# Nanobody edits against Sphingorhabdus TonB

The target was the energy transducer TonB from Sphingorhabdus, possibly a single domain of it. Its site comprised a strand, a helix and nearby loops. All structures and binding effects here were predicted by computation, not measured in experiments.

Target sequence: MAMKPILYTGICAAMLCAAPCSASSAEGSGVASSVEAITADYPVRALREGRQGTVIVQVTVAPDGRPKSCLVSSSSGHADLDRAACTSAMRAGGFPPISAQAGERHYLRKAEFRIEE

Starting nanobody: QVQLQESGGGLVMTGGSLRLSCAVSGRTLSGMPMAWFRQAPGKEREFVSGMLWDRGYTYSADSVKDRFTISRDKTKNTVYLQMNSLKPEDTAVYYCAALDDYGGFDYEDEDTYDYWGQGTQVTVSS

Computed backbone of the complex, before any changes:
Amino acid sequence: MAMKPILYTGICAAMLCAAPCSASSAEGSGVASSVEAITADYPVRALREGRQGTVIVQVTVAPDGRPKSCLVSSSSGHADLDRAACTSAMRAGGFPPISAQAGERHYLRKAEFRIEE
Amino acid sequence: QVQLQESGGGLVMTGGSLRLSCAVSGRTLSGMPMAWFRQAPGKEREFVSGMLWDRGYTYSADSVKDRFTISRDKTKNTVYLQMNSLKPEDTAVYYCAALDDYGGFDYEDEDTYDYWGQGTQVTVSS
Repeated sequence: MAMKPILYTGICAAMLCAAPCSASSAEGSGVASSVEAITADYPVRALREGRQGTVIVQVTVAPDGRPKSCLVSSSSGHADLDRAACTSAMRAGGFPPISAQAGERHYLRKAEFRIEE
Repeated sequence: QVQLQESGGGLVMTGGSLRLSCAVSGRTLSGMPMAWFRQAPGKEREFVSGMLWDRGYTYSADSVKDRFTISRDKTKNTVYLQMNSLKPEDTAVYYCAALDDYGGFDYEDEDTYDYWGQGTQVTVSS
């Protein structure tokens, strides 16, 4: 019930979090519309059968930059497209190493499967 | 059906090497996540190393990533775990696991995997 956003705001506001608070905390609180796009391998059967859609996945990355999990955040409605998005996002890289103290990071990636005429 | 059969376990001295095999029977699945897990006596089963079948990506637990290497042979439908510089704490039953038919997965989450082998014992003696 009480998520305590007022408690969090009170603490952060009292510290005048000009530099450290705004850099770290805000990025993890919600899904931004500016999700990075990836190029995914179009499954052959999906392409042949005309399945299209957009998949958003969340990749969890270990501090050394290695992706360790993939969660389908927004499904295309087609299991094969969703699987292709995850496997492509896991393989694509682009996750720089960070400090071990920072822990795991989550990245959103978008794969668009569209058949051009 | 997918069936998994581990082999290659045994007794080895500290510092030695072993290569485990996991034979996959049934359909071959592109991009299928596969993994090795292990369970030492009295401990929870833990993730060791995983890969995407035929996609080349691998991921290993920090405790073994410098000593263990997962690989596969697509012509034999077999996944391997090469274990080097073995320590007594590597003593465990090693299990092969596979996931098909899912869009998302977590290598380290044993509930991710639908298919499991029966395990092969690895014992590292001092």

Numbering is sequential along each chain, without an antibody scheme. In the starting design, which served as the first lead, CDR3 paired its backbone with the target strand at Lys68 and Cys70. CDR2 and adjacent framework residues met target Asp41, Asp64, Arg66, Pro67 and Thr87.

## 1. Gly103Ala

Gly103Ala in CDR3 scored about level with the current lead and was not kept. Glycine had grazed target Val72, Asp82, Arg83 and Cys86. Alanine brushed only Val72 and Cys86, its methyl group adding no firm packing.

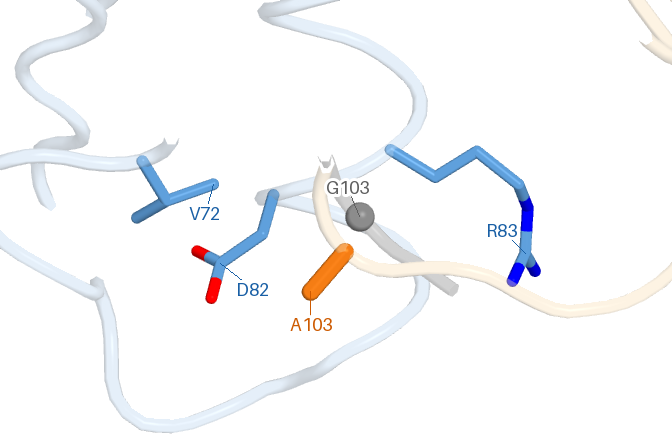
Gly103Ala, with the old residue in gray, the new in orange and target Val72, Asp82 and Arg83 in blue. The close-ups each come from a single predicted structure, whose polar contacts are dashed; only those that persist from model to model count as bonds in the text.

## 2. Gly104Ser and Glu108Asp

Pairing Gly104Ser with Glu108Asp in CDR3 brought a predicted loss. Gly104 had lightly touched target Cys70, Val72 and Cys86, while Glu108 formed a salt bridge with target Lys68. The discarded mutant could not be placed reliably, leaving the cause unresolved.

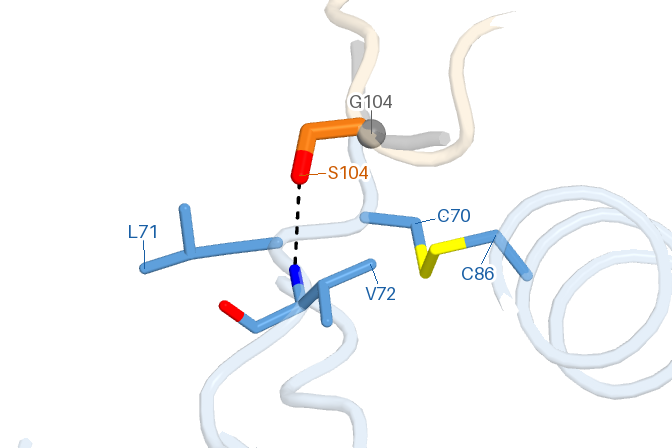
Gly104Ser beside target Cys70, Leu71, Val72 and Cys86.

## 3. Gly103Met and Phe105Tyr

The CDR3 mutant carrying Gly103Met and Phe105Tyr scored far below the current lead and was dropped. Phe105 had bonded to the backbone of target Cys70 and rested against Met90. Extra bulk at 103 or a hydroxyl in nonpolar surroundings may have interfered, but no dependable complex emerged.

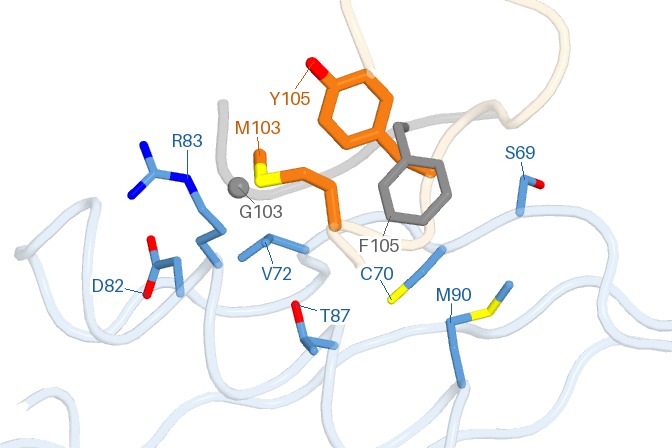
Gly103Met and Phe105Tyr near target Cys70, Val72, Arg83 and Met90.

## 4. Glu108Tyr

Glu108Tyr alone caused a large predicted loss and was rejected. A neutral ring could not replace the salt bridge to target Lys68, which suggested that the charge mattered, although this mutant's placement was uncertain.

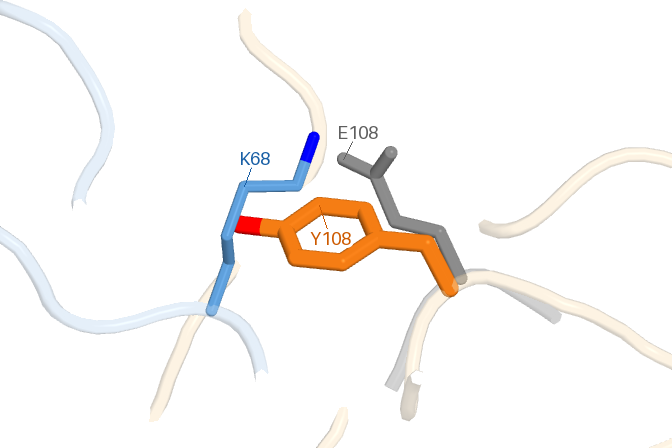
Glu108Tyr, overlaid on the earlier design's pose, beside target Lys68.

## 5. Arg55Tyr and Gly104Leu

With Arg55Tyr in CDR2 and Gly104Leu in CDR3, the mutant scored far below the current lead, which stood. Arg55 had paired with target Asp41, despite lying near the positive Arg91. Removing that bridge or crowding position 104 could have been responsible; the new geometry was too uncertain to tell.

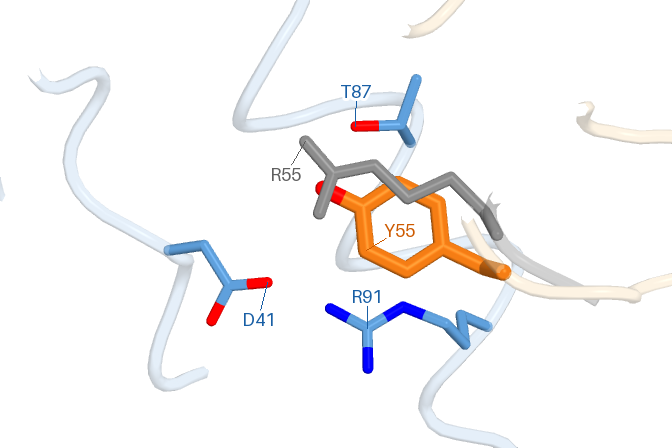
Arg55Tyr, laid onto the earlier pose, with target Asp41, Thr87 and Arg91.

## 6. Tyr107Asn

A large predicted loss followed Tyr107Asn in CDR3, so tyrosine stayed. It had formed a backbone hydrogen bond with target Lys68 and packed against Lys68 and Met90. Small, polar asparagine probably could not supply that packing, though its own contacts were undetermined.

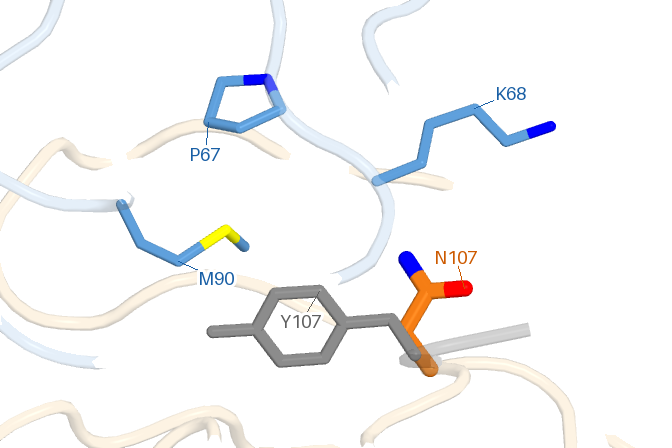
Tyr107Asn with target Pro67, Lys68 and Met90.

## 7. Tyr57Arg

Tyr57Arg in CDR2 scored far below the current lead and was set aside. Tyrosine had lain against target Pro67 and hydrogen-bonded to its backbone. No trustworthy arrangement was found for arginine, whose flexible, charged chain plausibly suited proline less than a ring did.

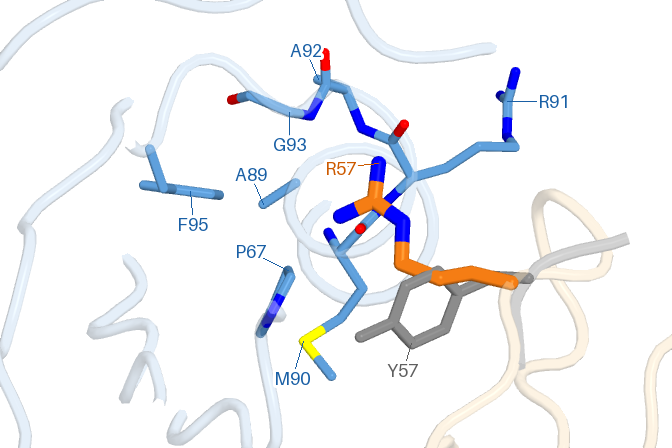
Tyr57Arg, superimposed on the earlier pose, near target Pro67, Met90 and Arg91.

## 8. Tyr59Asp and Gly104Phe

Tyr59Asp in CDR2 and Gly104Phe in CDR3 together produced a large predicted loss, and neither was kept. Tyr59 had packed along target Arg66 and Lys68. Losing that ring or forcing one into position 104 might have explained the result, but the complex was poorly defined.

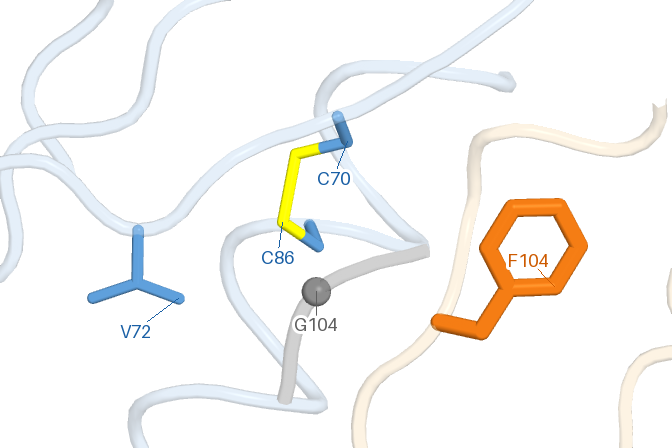
Gly104Phe, placed on the earlier pose, with target Cys70, Val72 and Cys86.

## 9. Gly103Ala and Gly104Ser

Combining Gly103Ala and Gly104Ser gave a large predicted gain, and this mutant became the current lead. Where glycine had made only glancing contacts, Ser104 packed against target Leu71 and hydrogen-bonded to the Val72 backbone. Ala103 still touched the target lightly.

Since alanine alone had changed little, serine's added hold on the strand probably mattered. Serine was never tried alone, however, and replacing both glycines may also have steadied the loop.

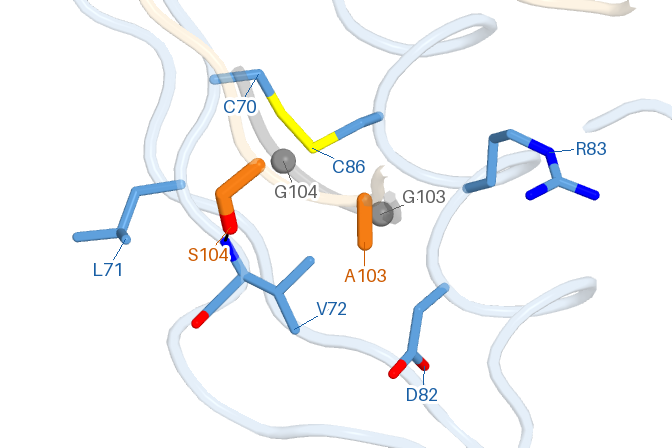
Gly103Ala and Gly104Ser with target Leu71, Val72, Asp82 and Arg83.

## 10. Tyr107Phe

Tyr107Phe scored above the current lead and was carried forward. Phenylalanine preserved the backbone bond to target Lys68 and the packing against Lys68 and Met90, so the hydroxyl appeared dispensable. Neighbors may have settled more closely: binder Leu52, Ala103 and Phe105 gained packing with target Met90, Arg83 and Cys70, respectively, while binder Tyr102 eased off Arg83.

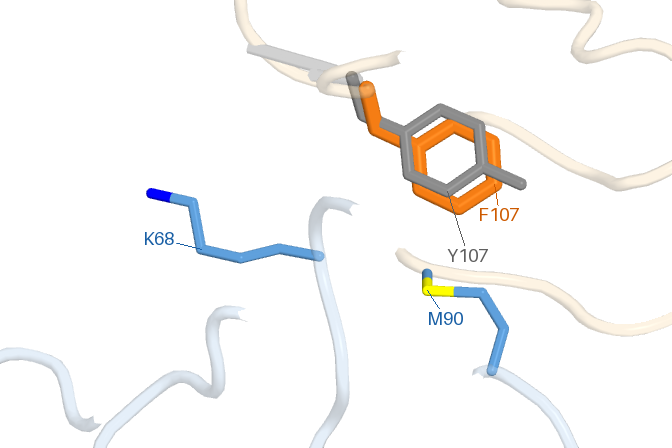
Tyr107Phe beside target Lys68 and Met90.

## 11. Gly31Gln and Tyr57Phe

Gly31Gln in CDR1 plus Tyr57Phe in CDR2 yielded a predicted loss and was discarded. Gln31 only skimmed target Arg83 and Thr87. Phe57 lost the hydrogen bond to target Pro67 and the packing against Arg91, while binder Leu52 and Phe107 no longer packed against Met90. The missing hydroxyl was a likely cause, though not an isolated one.

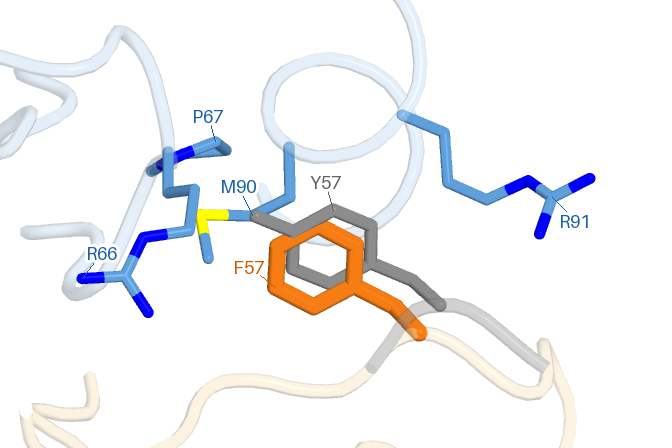
Tyr57Phe among target Arg66, Pro67, Met90 and Arg91.

## 12. Leu29Phe and Tyr102Asn

Leu29Phe in CDR1 and Tyr102Asn in CDR3 delivered a predicted gain, and both entered the current lead. Position 29 had no consistent target contact before or after, and Asn102 gave up a faint touch on target Arg83. The contacts did not explain the gain.

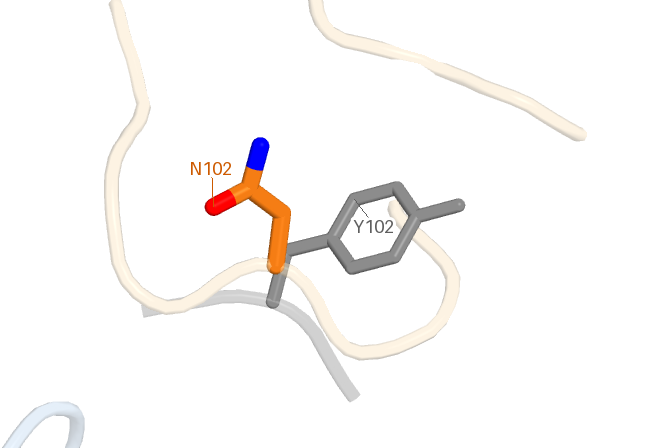
Tyr102Asn, with no target residue near enough to draw.

## 13. Leu52Ile and Glu108Tyr

The mutant with Leu52Ile in CDR2 and Glu108Tyr in CDR3 scored below the current lead and was dropped. Isoleucine kept leucine's contacts with target Thr87 and Met90. Tyr108 lay against target Lys68 without a salt bridge, and binder Phe105 lost its packing on Cys70. Given mutant 4, the missing charge was the likelier cause.

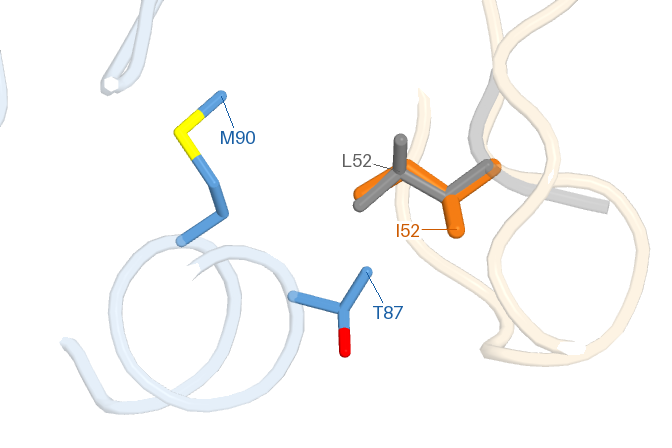
Leu52Ile next to target Thr87 and Met90.

## 14. Ala103Asp and Phe105Ile

A predicted loss came from Ala103Asp with Phe105Ile, leaving the current lead unchanged. Asp103 put a negative charge near target Asp82, where repulsion was plausible. Ile105 kept the backbone bond to target Cys70 and contact with Met90, but traded packing on Cys70 for Cys86 and Thr87. Either edit could have contributed.

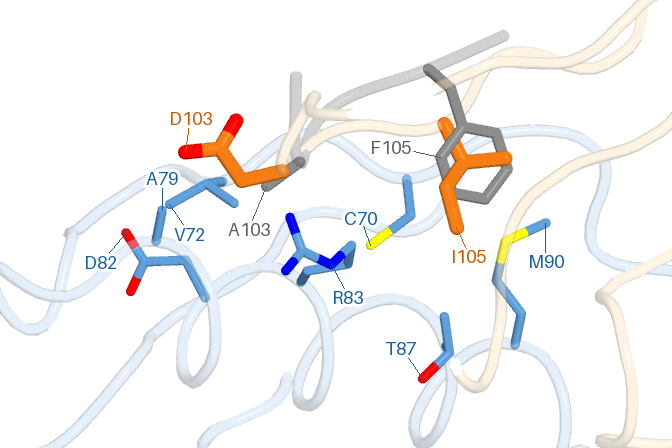
Ala103Asp and Phe105Ile with target Cys70, Asp82, Arg83, Thr87 and Met90.

## 15. Glu108Asp

Glu108Asp made no clear predicted difference and was not adopted. The shorter acid stopped packing against target Lys68 but kept the salt bridge, and binder Asp106 formed another to the same lysine. In this background, charge seemed more important than length.

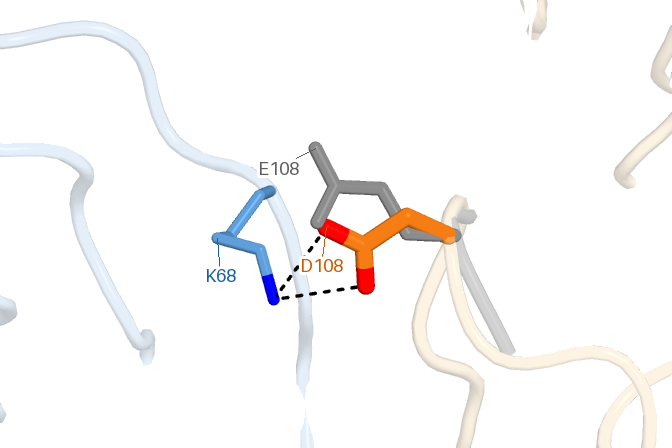
Glu108Asp beside target Lys68.

## 16. Asp101Tyr and Asp106Lys

Asp101Tyr and Asp106Lys in CDR3 scored roughly even with the current lead, which was retained. Position 101 still grazed target Arg83, position 106 still rested on Ser69, and binder Phe29 gained packing against Arg83. Neither acid appeared essential.

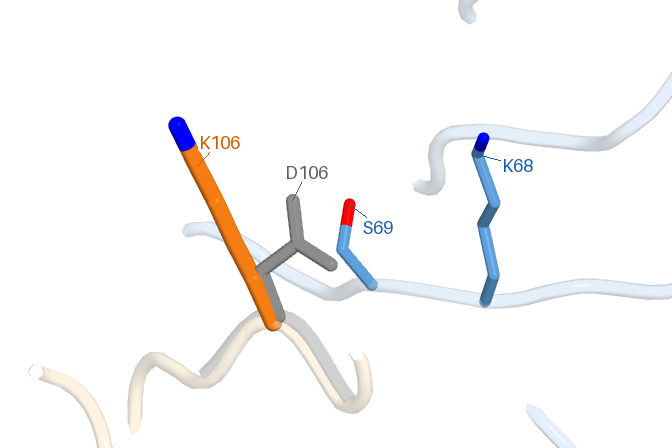
Asp106Lys near target Lys68 and Ser69.

## The final design

Mutant 12 was the best overall and scored far above the start. It carried Leu29Phe, Tyr102Asn, Gly103Ala, Gly104Ser and Tyr107Phe.

Final nanobody: QVQLQESGGGLVMTGGSLRLSCAVSGRTFSGMPMAWFRQAPGKEREFVSGMLWDRGYTYSADSVKDRFTISRDKTKNTVYLQMNSLKPEDTAVYYCAALDDNASFDFEDEDTYDYWGQGTQVTVSS

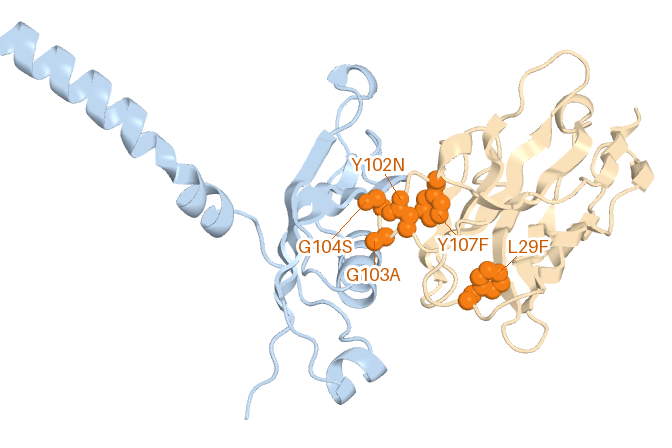
The final complex, with the target pale blue, the binder pale orange and side chains changed from the start as orange spheres.

## What the target wanted from a binder

The predictions favored a CDR3 running along the target strand from Lys68 to Val72. Binder positions 105 and 107 supplied backbone hydrogen bonds, with phenylalanine at both covering target Met90. Alanine at 103 together with serine at 104 extended that hold, and an acid at 108 complemented target Lys68.

In CDR2, the favored designs kept Leu52 against the target helix, Arg55 paired with target Asp41, and tyrosines at 57 and 59 over Arg66 to Lys68. Framework Asp62 and Lys65 bridged to target Arg66 and Asp64 but were never varied. Binder positions 101 and 106 appeared tolerant.

The predictions disfavored asparagine at 107, arginine at 57 and tyrosine at 108. On the weaker evidence of paired edits, they also argued against bulk at 103 or 104, an acid facing target Asp82, replacing Phe105, and removing the hydroxyl of Tyr57.